User: The site I'm looking at has an exposed phenylalanine on a strand, close to an arginine and an aspartate. The target is a nuclear transport factor 2 family protein from Verrucomicrobiota, possibly just one domain of it, and the binder is a nanobody.

Target sequence: MDTNNTISLPAVVASFLGAANRFDAVAAAACFTSDATFRDNGREFIGTAAIERLMTESNEVRPHITVTSAKVDGTTAGIVGTVVGNFPESPVELDFEFQLQDGKISQLTVS

Starting nanobody: QVQLQESGGGLVQPGGSLRLSCAASGTLLFLRDVGWYRQAPGKERELVASIDPFSDTDYAESVEGRFTISRDNVKNTLYLQMNSLKPEDTAMYYCRDDTRGSWGQGTQVTVSS

Predicted structure:
């Protein structure tokens, strides 16, 4: 029986977080399906090219995501992450909701 | 909750310059469609300039070539550099997170001799 201290993530989610924390926008975008969506407060970015461009812009502030909790249910994964970076309100707590398809991310919603 | 605080308004003579700032909290501006709006007395609030997460900008025809929108992601701050100011630019200027519909409280710009 797993304890609450163990956070188990789908492999592709862990890969995405690792790439994001290395500021590797190409590797992070490669974790998504070709038609994937990234949604942030009603703004939607479609496809890996758009996601890579967004990640590249975001890397200016050198964000580092630490997972504090996770809930995985079939093809969905919800995590709470503390994001530290070069911005005035650092650290900030964000919710990441992943939808998975064929071992890749088909949708990510950050809120 | 999103909080937007404008500053940098004031009284200036025609032909002068001002730089407006909008400090944000509760949102990361580089993930948002954000912009500057203005409202003169008796007129509708109008878009002045906007910038999206890809740093693509758009300007009202009346200010193009005179105003420049920019964003400092490290400071989480939006700017409007206003040059060659005209009396017609007199208005209350507002910062807005267009994605969330959140407004700042505004800063007054007055252009008069």

How do they meet?

Model: That phenylalanine is the target's Phe45. The nanobody's CDR2 covers it and the neighbouring helix, while CDR1 stretches from the target's Asp40 and Arg43 to the loop carrying Phe87. CDR3 lies against the target's Asn41. Numbering runs sequentially along each chain, with no antibody scheme. All structures and binding outcomes here are computer predictions, based on how a model rates the interface, and none is measured.

User: What does Arg32Asn do to the nanobody?

Model: It is predicted to be damaging. Arg32 in CDR1 forms a salt bridge with the target's Asp40 and rests against Asn41, whereas the mutant cannot be placed reliably. A short, neutral asparagine probably lacks the reach and charge for that job. The starting design remains the running best.

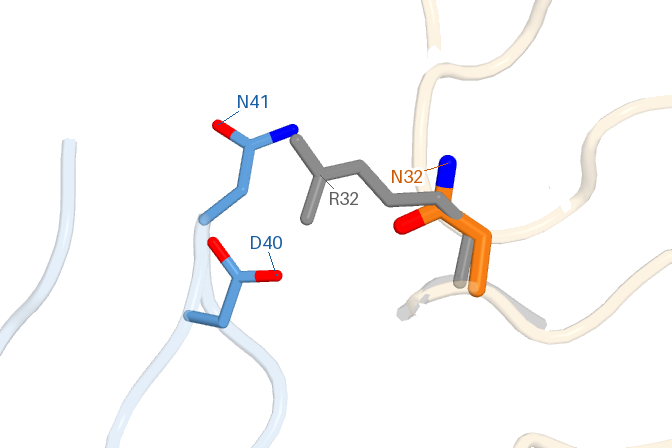
Arg32Asn near the target's Asp40 and Asn41, with the old side chain in gray, the new one in orange and target residues in blue. The close-ups each come from a single predicted structure, whose polar contacts are dashed; the description keeps to bonds found in a majority of the models.

User: And its neighbour, with Asp33Tyr?

Model: This mutant ranks far higher and becomes the running best. Asp33 has a salt bridge with the target's Arg43. Tyrosine gives that up but still lies against the arginine, and adds a backbone hydrogen bond to Asp40.

Elsewhere, the binder's Leu28 reaches the target's Val92, and its Arg32 bonds to the backbone of Val110. The binder's Asp52 loses its salt bridge to Arg43, and Ser55 its hydrogen bond to Glu57. The gain may therefore reflect a resettling of the loops as well as the ring itself.

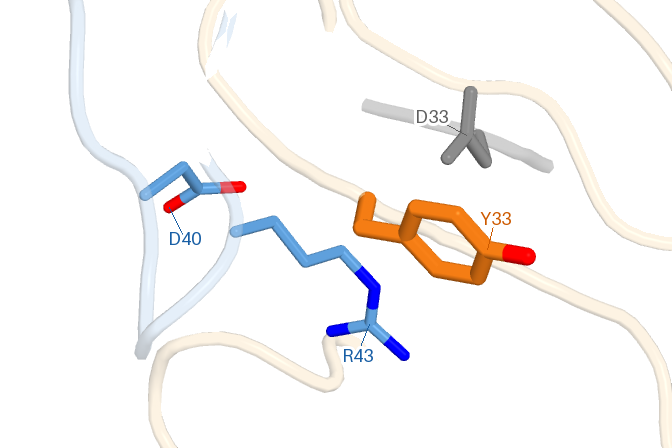
Asp33Tyr beside the target's Asp40 and Arg43.

User: Building on that, what about Leu28Met?

Model: The predicted effect is strongly negative. Leu28 in CDR1 nestles against the target's Phe87 and Val92, and with methionine no dependable binding mode emerges. Both side chains are hydrophobic, so the contacts alone don't explain such a drop in this setting.

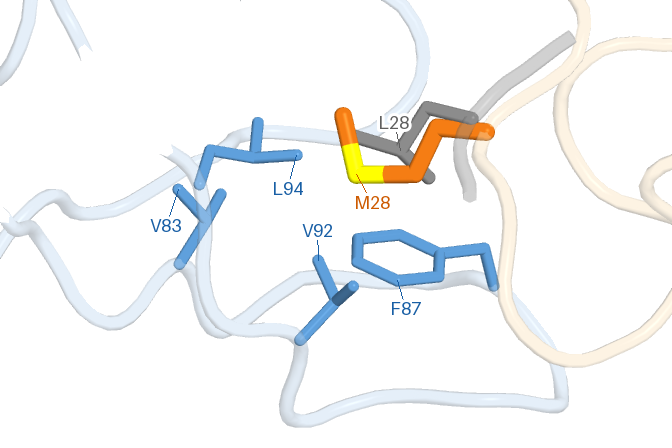
Leu28Met with the target's Val83, Phe87, Val92 and Leu94.

User: How does Thr27Val/Phe30Gln/Pro53Val fare?

Model: It ranks much lower than the running best. In CDR1, position 27 only grazes the target's Val92 with either residue, but Phe30 sits firmly on the helix at Ser58 and Val61, which glutamine merely brushes. In CDR2, Val53 keeps proline's contacts with the target's Phe38 and Phe45 and adds Leu54.

The binder also loses the bond from Arg32 to Val110, and the links from framework residues Arg71 and Asn73 to the target's Glu57. Removing the ring is a plausible cause, though no mutation is isolated.

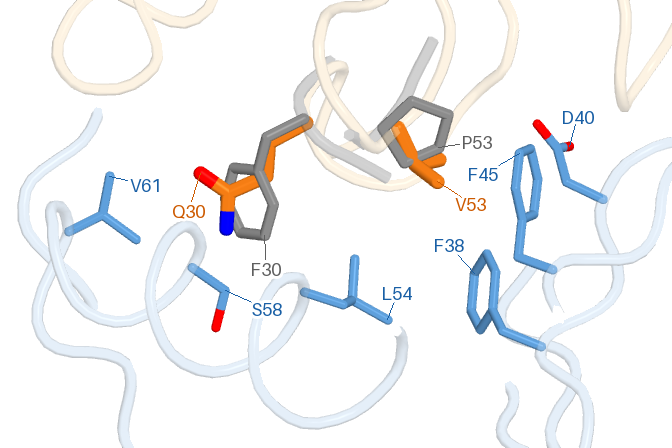
Pro53Val and Phe30Gln among the target's Phe38, Phe45, Leu54, Ser58 and Val61.

User: What happens with Leu31Thr?

Model: Expect a sharp reduction in predicted affinity. Both residues touch the target's Val110 from CDR1, and the binder's Leu28 even gains Leu94. However, the hydrogen bonds from binder Arg32 to Val110 and from binder Phe54 to Arg53 vanish, as does Thr99's packing against Asp40. The larger, greasier leucine may seat the loop so that these other contacts can form.

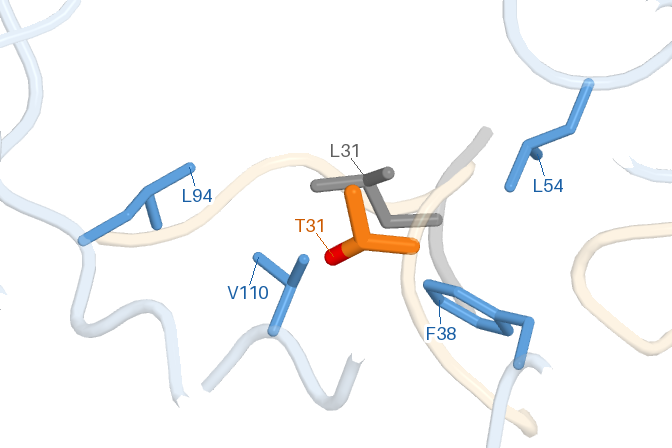
Leu31Thr with the target's Phe38, Leu54, Leu94 and Val110.

User: What about a charge reversal, Asp58Lys?

Model: The mutant ranks lower. Neither residue at this CDR2 position keeps in touch with the target, so direct contacts offer no explanation. An effect on overall charge or loop shape is possible.

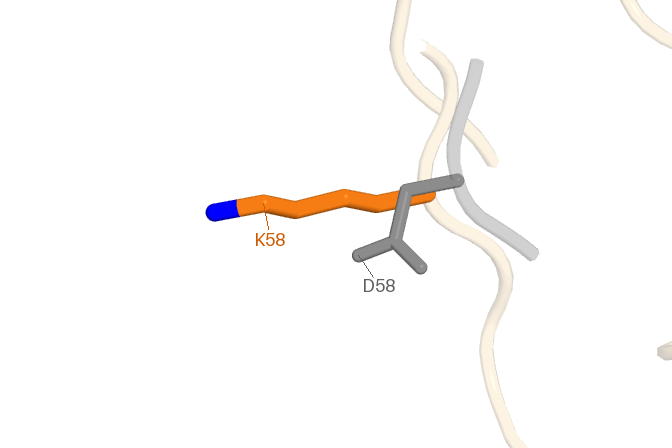
Asp58Lys, with no target residue near enough to be drawn.

User: And Pro53Leu/Thr99Lys/Arg100Leu?

Model: That combination is predicted to be very damaging. In the running best, Pro53 rests on the target's Phe38 and Phe45. In CDR3, Thr99 hydrogen-bonds to Asp40 and touches Asn41, while Arg100 skims Ser111. The mutant's position on the target is uncertain. Replacing two compact contact residues with longer ones could crowd the interface, but the blame cannot be divided.

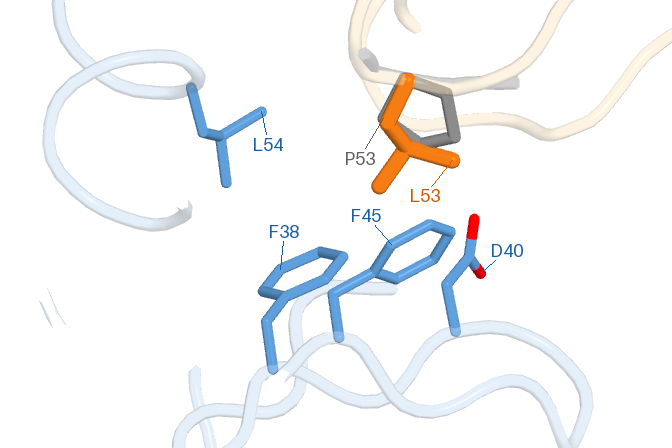
Pro53Leu facing the target's Phe38, Asp40, Phe45 and Leu54.

User: How about Phe54Asp?

Model: Its predicted effect is large and negative. Phe54 in CDR2 fits among the target's Phe45, Ala50, Arg53 and Leu54, with a backbone hydrogen bond to Arg53. Aspartate yields no trustworthy complex. It might seem a good partner for the arginine, but it probably leaves a largely nonpolar hollow unfilled and is costly to bury there.

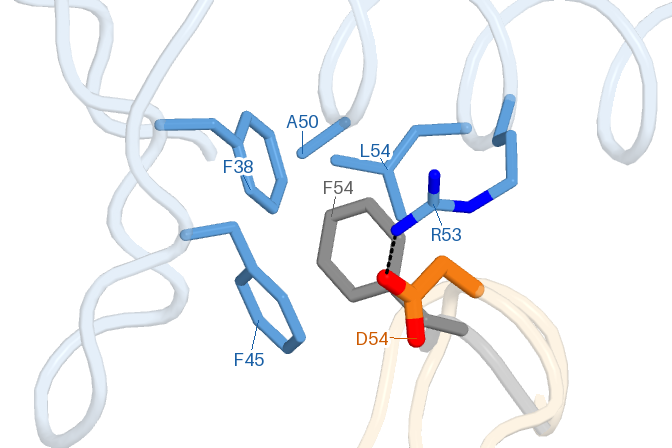
Phe54Asp amid the target's Phe38, Phe45, Ala50, Arg53 and Leu54.

User: What does Asp98Glu do?

Model: It is predicted to be tolerated, ranking about level, so the running best stays. Asp98 in CDR3 makes a backbone hydrogen bond to the target's Asn41, while glutamate keeps the charge but makes only glancing contact. That bond apparently matters little.

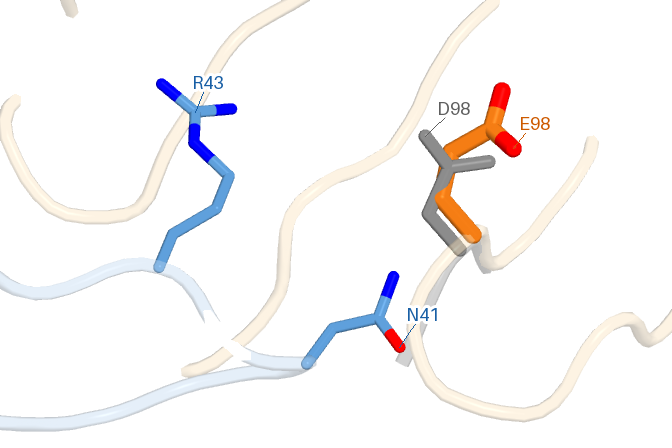
Asp98Glu near the target's Asn41 and Arg43.

User: And as part of Thr27Ile/Asp98Glu/Arg100Lys?

Model: Here the predicted effect is negative. Position 98 again loses its bond to the target's Asn41. Positions 27 and 100 stay on the fringes of Val92 and Ser111, respectively. Since Asp98Glu alone is neutral, suspicion falls on the other two mutations or the combination, although their faint contacts don't reveal why.

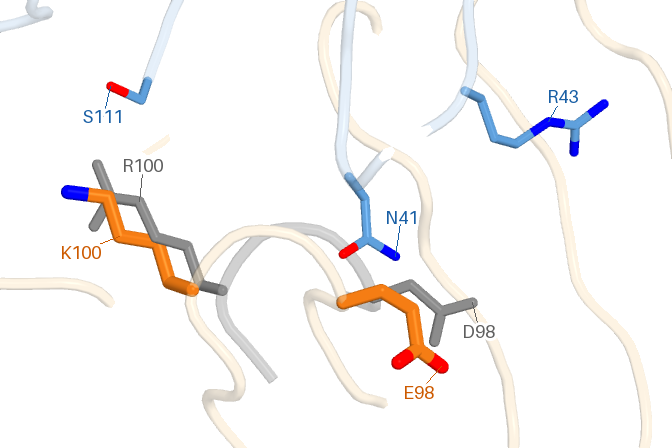
Asp98Glu and Arg100Lys with the target's Asn41, Arg43 and Ser111.

User: What is the prediction for Leu31Pro/Phe54Tyr/Ser55Asn?

Model: It is expected to reduce affinity greatly. Beforehand, Leu31 touches the target's Val110, Phe54 fills the hollow beside Phe45, and Ser55 sits at the edge of Glu57. Afterwards, the model finds no convincing arrangement. Proline could distort CDR1, and tyrosine's hydroxyl could be awkward in the hollow, but neither is tested alone.

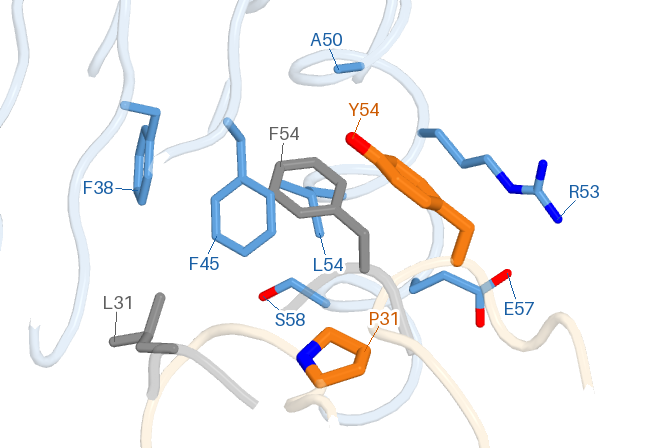
Phe54Tyr and Leu31Pro with target residues including Phe38, Phe45, Arg53 and Leu54.

User: And Thr99Asp?

Model: This ranks far below the running best. Threonine hydrogen-bonds to the target's Asp40 and lies against Asn41, while the mutant has no reliable placement. Putting one carboxylate beside another probably turns a favorable contact into repulsion.

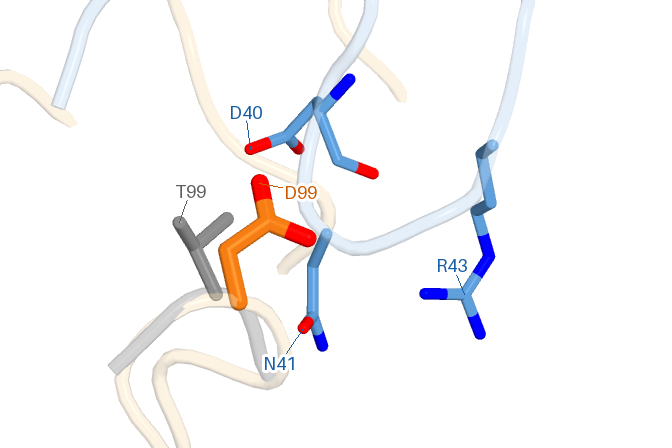
Thr99Asp laid onto the earlier design's pose, with the target's Asp40, Asn41 and Arg43.

User: What about Thr27Tyr/Asp52Glu/Asp56Thr?

Model: Together they are predicted to be severely damaging. Thr27 has only slight contact with the target's Val92, but in CDR2, Asp52 leans on Phe45 and Asp56 forms a salt bridge with Arg53. How the mutant binds is unresolved. Threonine cannot supply that salt bridge, though the added bulk at 27 or 52 could equally be responsible.

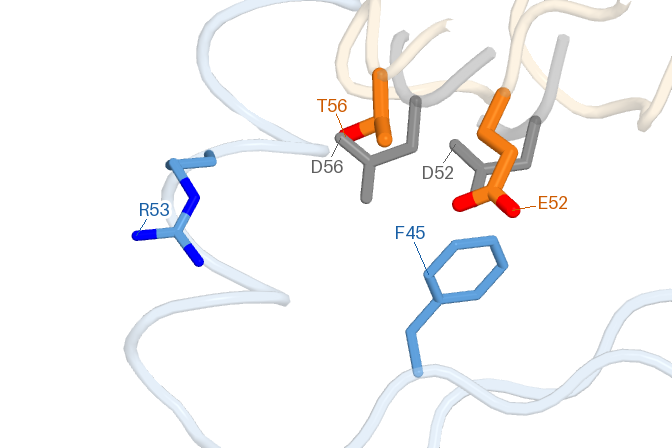
Asp52Glu and Asp56Thr beside the target's Phe45 and Arg53.

User: Back in CDR1, how does Leu28Ser do?

Model: The mutant ranks much lower. Leucine's contacts with the target's Phe87 and Val92 give way to an ill-defined complex. A small, polar serine presumably covers too little of this hydrophobic patch.

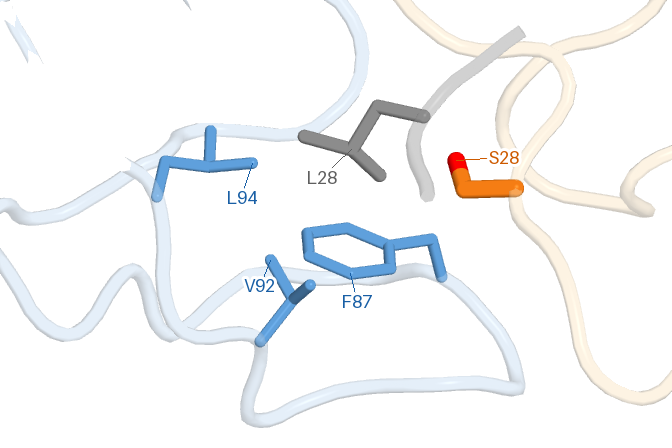
Leu28Ser opposite the target's Phe87, Val92 and Leu94.

User: And Leu28Phe?

Model: Again the predicted effect is strongly negative, with no credible docking to replace leucine's fit against the target's Phe87 and Val92. Taken with methionine, this suggests that hydrophobicity is not enough: in the present arrangement, shape seems to count too.

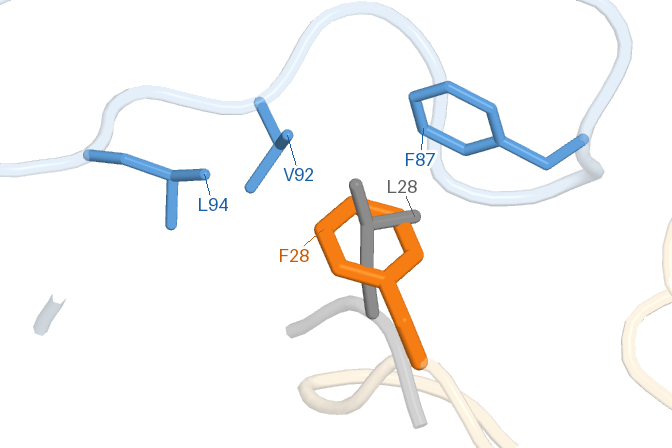
Leu28Phe opposite the target's Phe87, Val92 and Leu94.

User: What comes of Arg32Lys/Asp98Trp/Thr99Arg?

Model: It is expected to reduce affinity substantially. Lys32 preserves arginine's hydrogen bond to the backbone of the target's Val110. Trp98 keeps the backbone bond to Asn41 and also presses against that residue. Arg99 touches Asn41 and Ser111 but loses threonine's hold on Asp40. That loss may contribute, though it cannot be separated from the other changes.

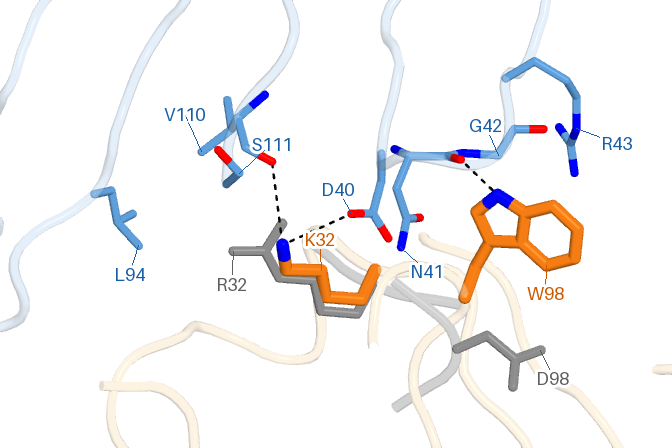
Arg32Lys and Asp98Trp with target residues including Asp40, Asn41, Arg43 and Val110.

User: How does Ser55His fare?

Model: It is predicted to be advantageous, and it joins Tyr33 in the running best. Serine hardly reaches the target's Glu57, whereas histidine lies against it and forms a hydrogen bond. The binder's Phe30 also gains contact with Glu57. A longer hydrogen-bond donor seems to span the gap from CDR2 to this acidic spot on the helix.

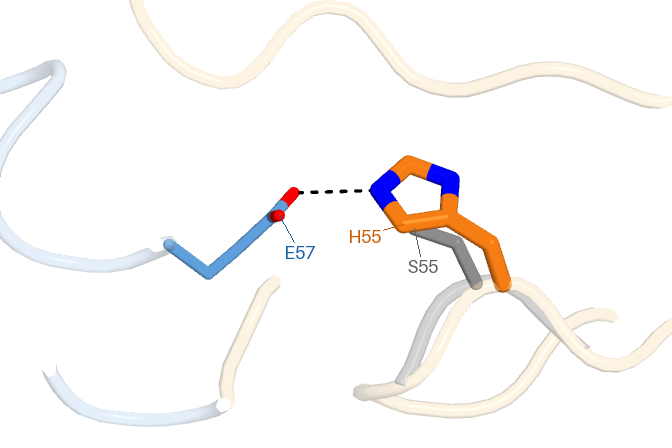
Ser55His next to the target's Glu57.

User: From there, what about Leu28Met/Tyr33Asp/Thr99Asn?

Model: The mutant ranks higher and takes over as the running best. The nanobody shifts on the target. Met28 retains Phe87 but lets go of Val92. The restored Asp33 trades tyrosine's backbone bond to Asp40 for a salt bridge with Arg43, and Asn99 leaves Asp40 to rest against Arg43.

The binder's Leu31 and Arg32 both release Val110, with Leu31 gaining the target's Leu54 and Arg32 bonding to the backbone of Asp40. Its Gly26 gains a backbone hydrogen bond to Glu89, while Phe30 loses Val61.

Leu28Met alone was very damaging, and Asp33Tyr was a large gain, so the best residue at these positions apparently depends on its neighbours and on how the nanobody sits. No single mutation can take the credit.

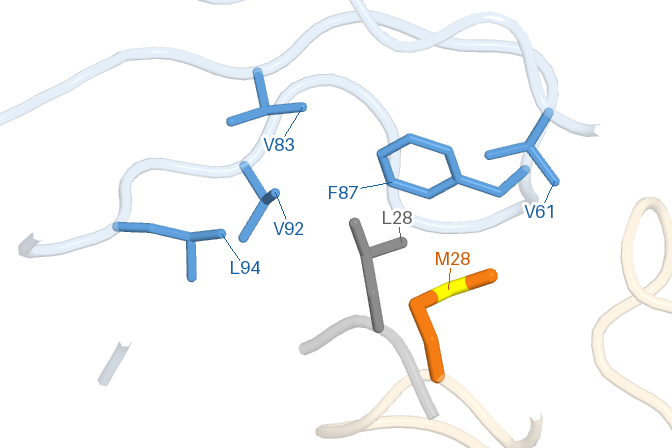
Leu28Met with the target's Val61, Val83, Phe87, Val92 and Leu94.

User: Which design comes out best overall?

Model: That one, which carries Leu28Met/Ser55His/Thr99Asn relative to the start. It ranks far higher than the starting nanobody, and its interface is predicted with confidence.

Final sequence: QVQLQESGGGLVQPGGSLRLSCAASGTMLFLRDVGWYRQAPGKERELVASIDPFHDTDYAESVEGRFTISRDNVKNTLYLQMNSLKPEDTAMYYCRDDNRGSWGQGTQVTVSS

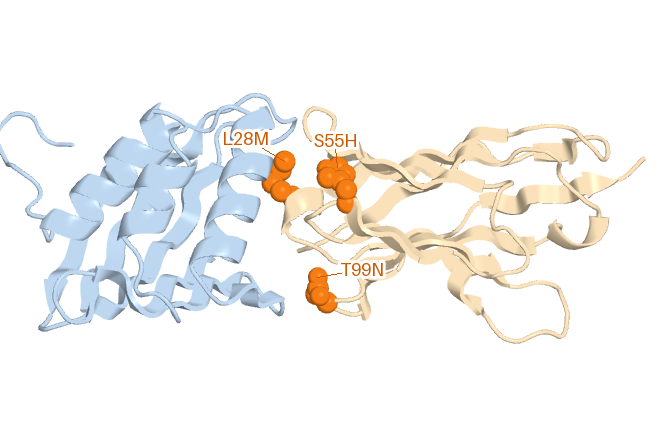
The whole final complex, with the target in pale blue, the binder in pale orange and side chains that differ from the start as orange spheres.

User: So what does this target want from a binder?

Model: The predictions favor a nonpolar centre. The binder's Phe54 fills the hollow formed by the target's Phe45, Ala50, Arg53 and Leu54, with a compact Pro53 alongside. Binder Phe30 covers the helix, and Leu31 meets the target's Phe38 and Leu54. Position 28 needs a hydrophobic chain against Phe87, leucine or methionine depending on the surrounding sequence.

Around that centre, they favor matched polar partners. Binder Arg32 pairs with the target's Asp40. The target's Arg43 takes aspartate or tyrosine at position 33, according to context, and a small, neutral polar residue suits position 99. The target's Glu57 favors a donor with reach, His55, supported by framework residues Arg71 and Asn73.

The predictions argue against small polar replacements at binder positions 28, 31 and 32, an aromatic ring at 28, and an acid at 54 or 99. They also caution against treating a residue as free to change because it makes no contact, as the binder's Asp58 shows.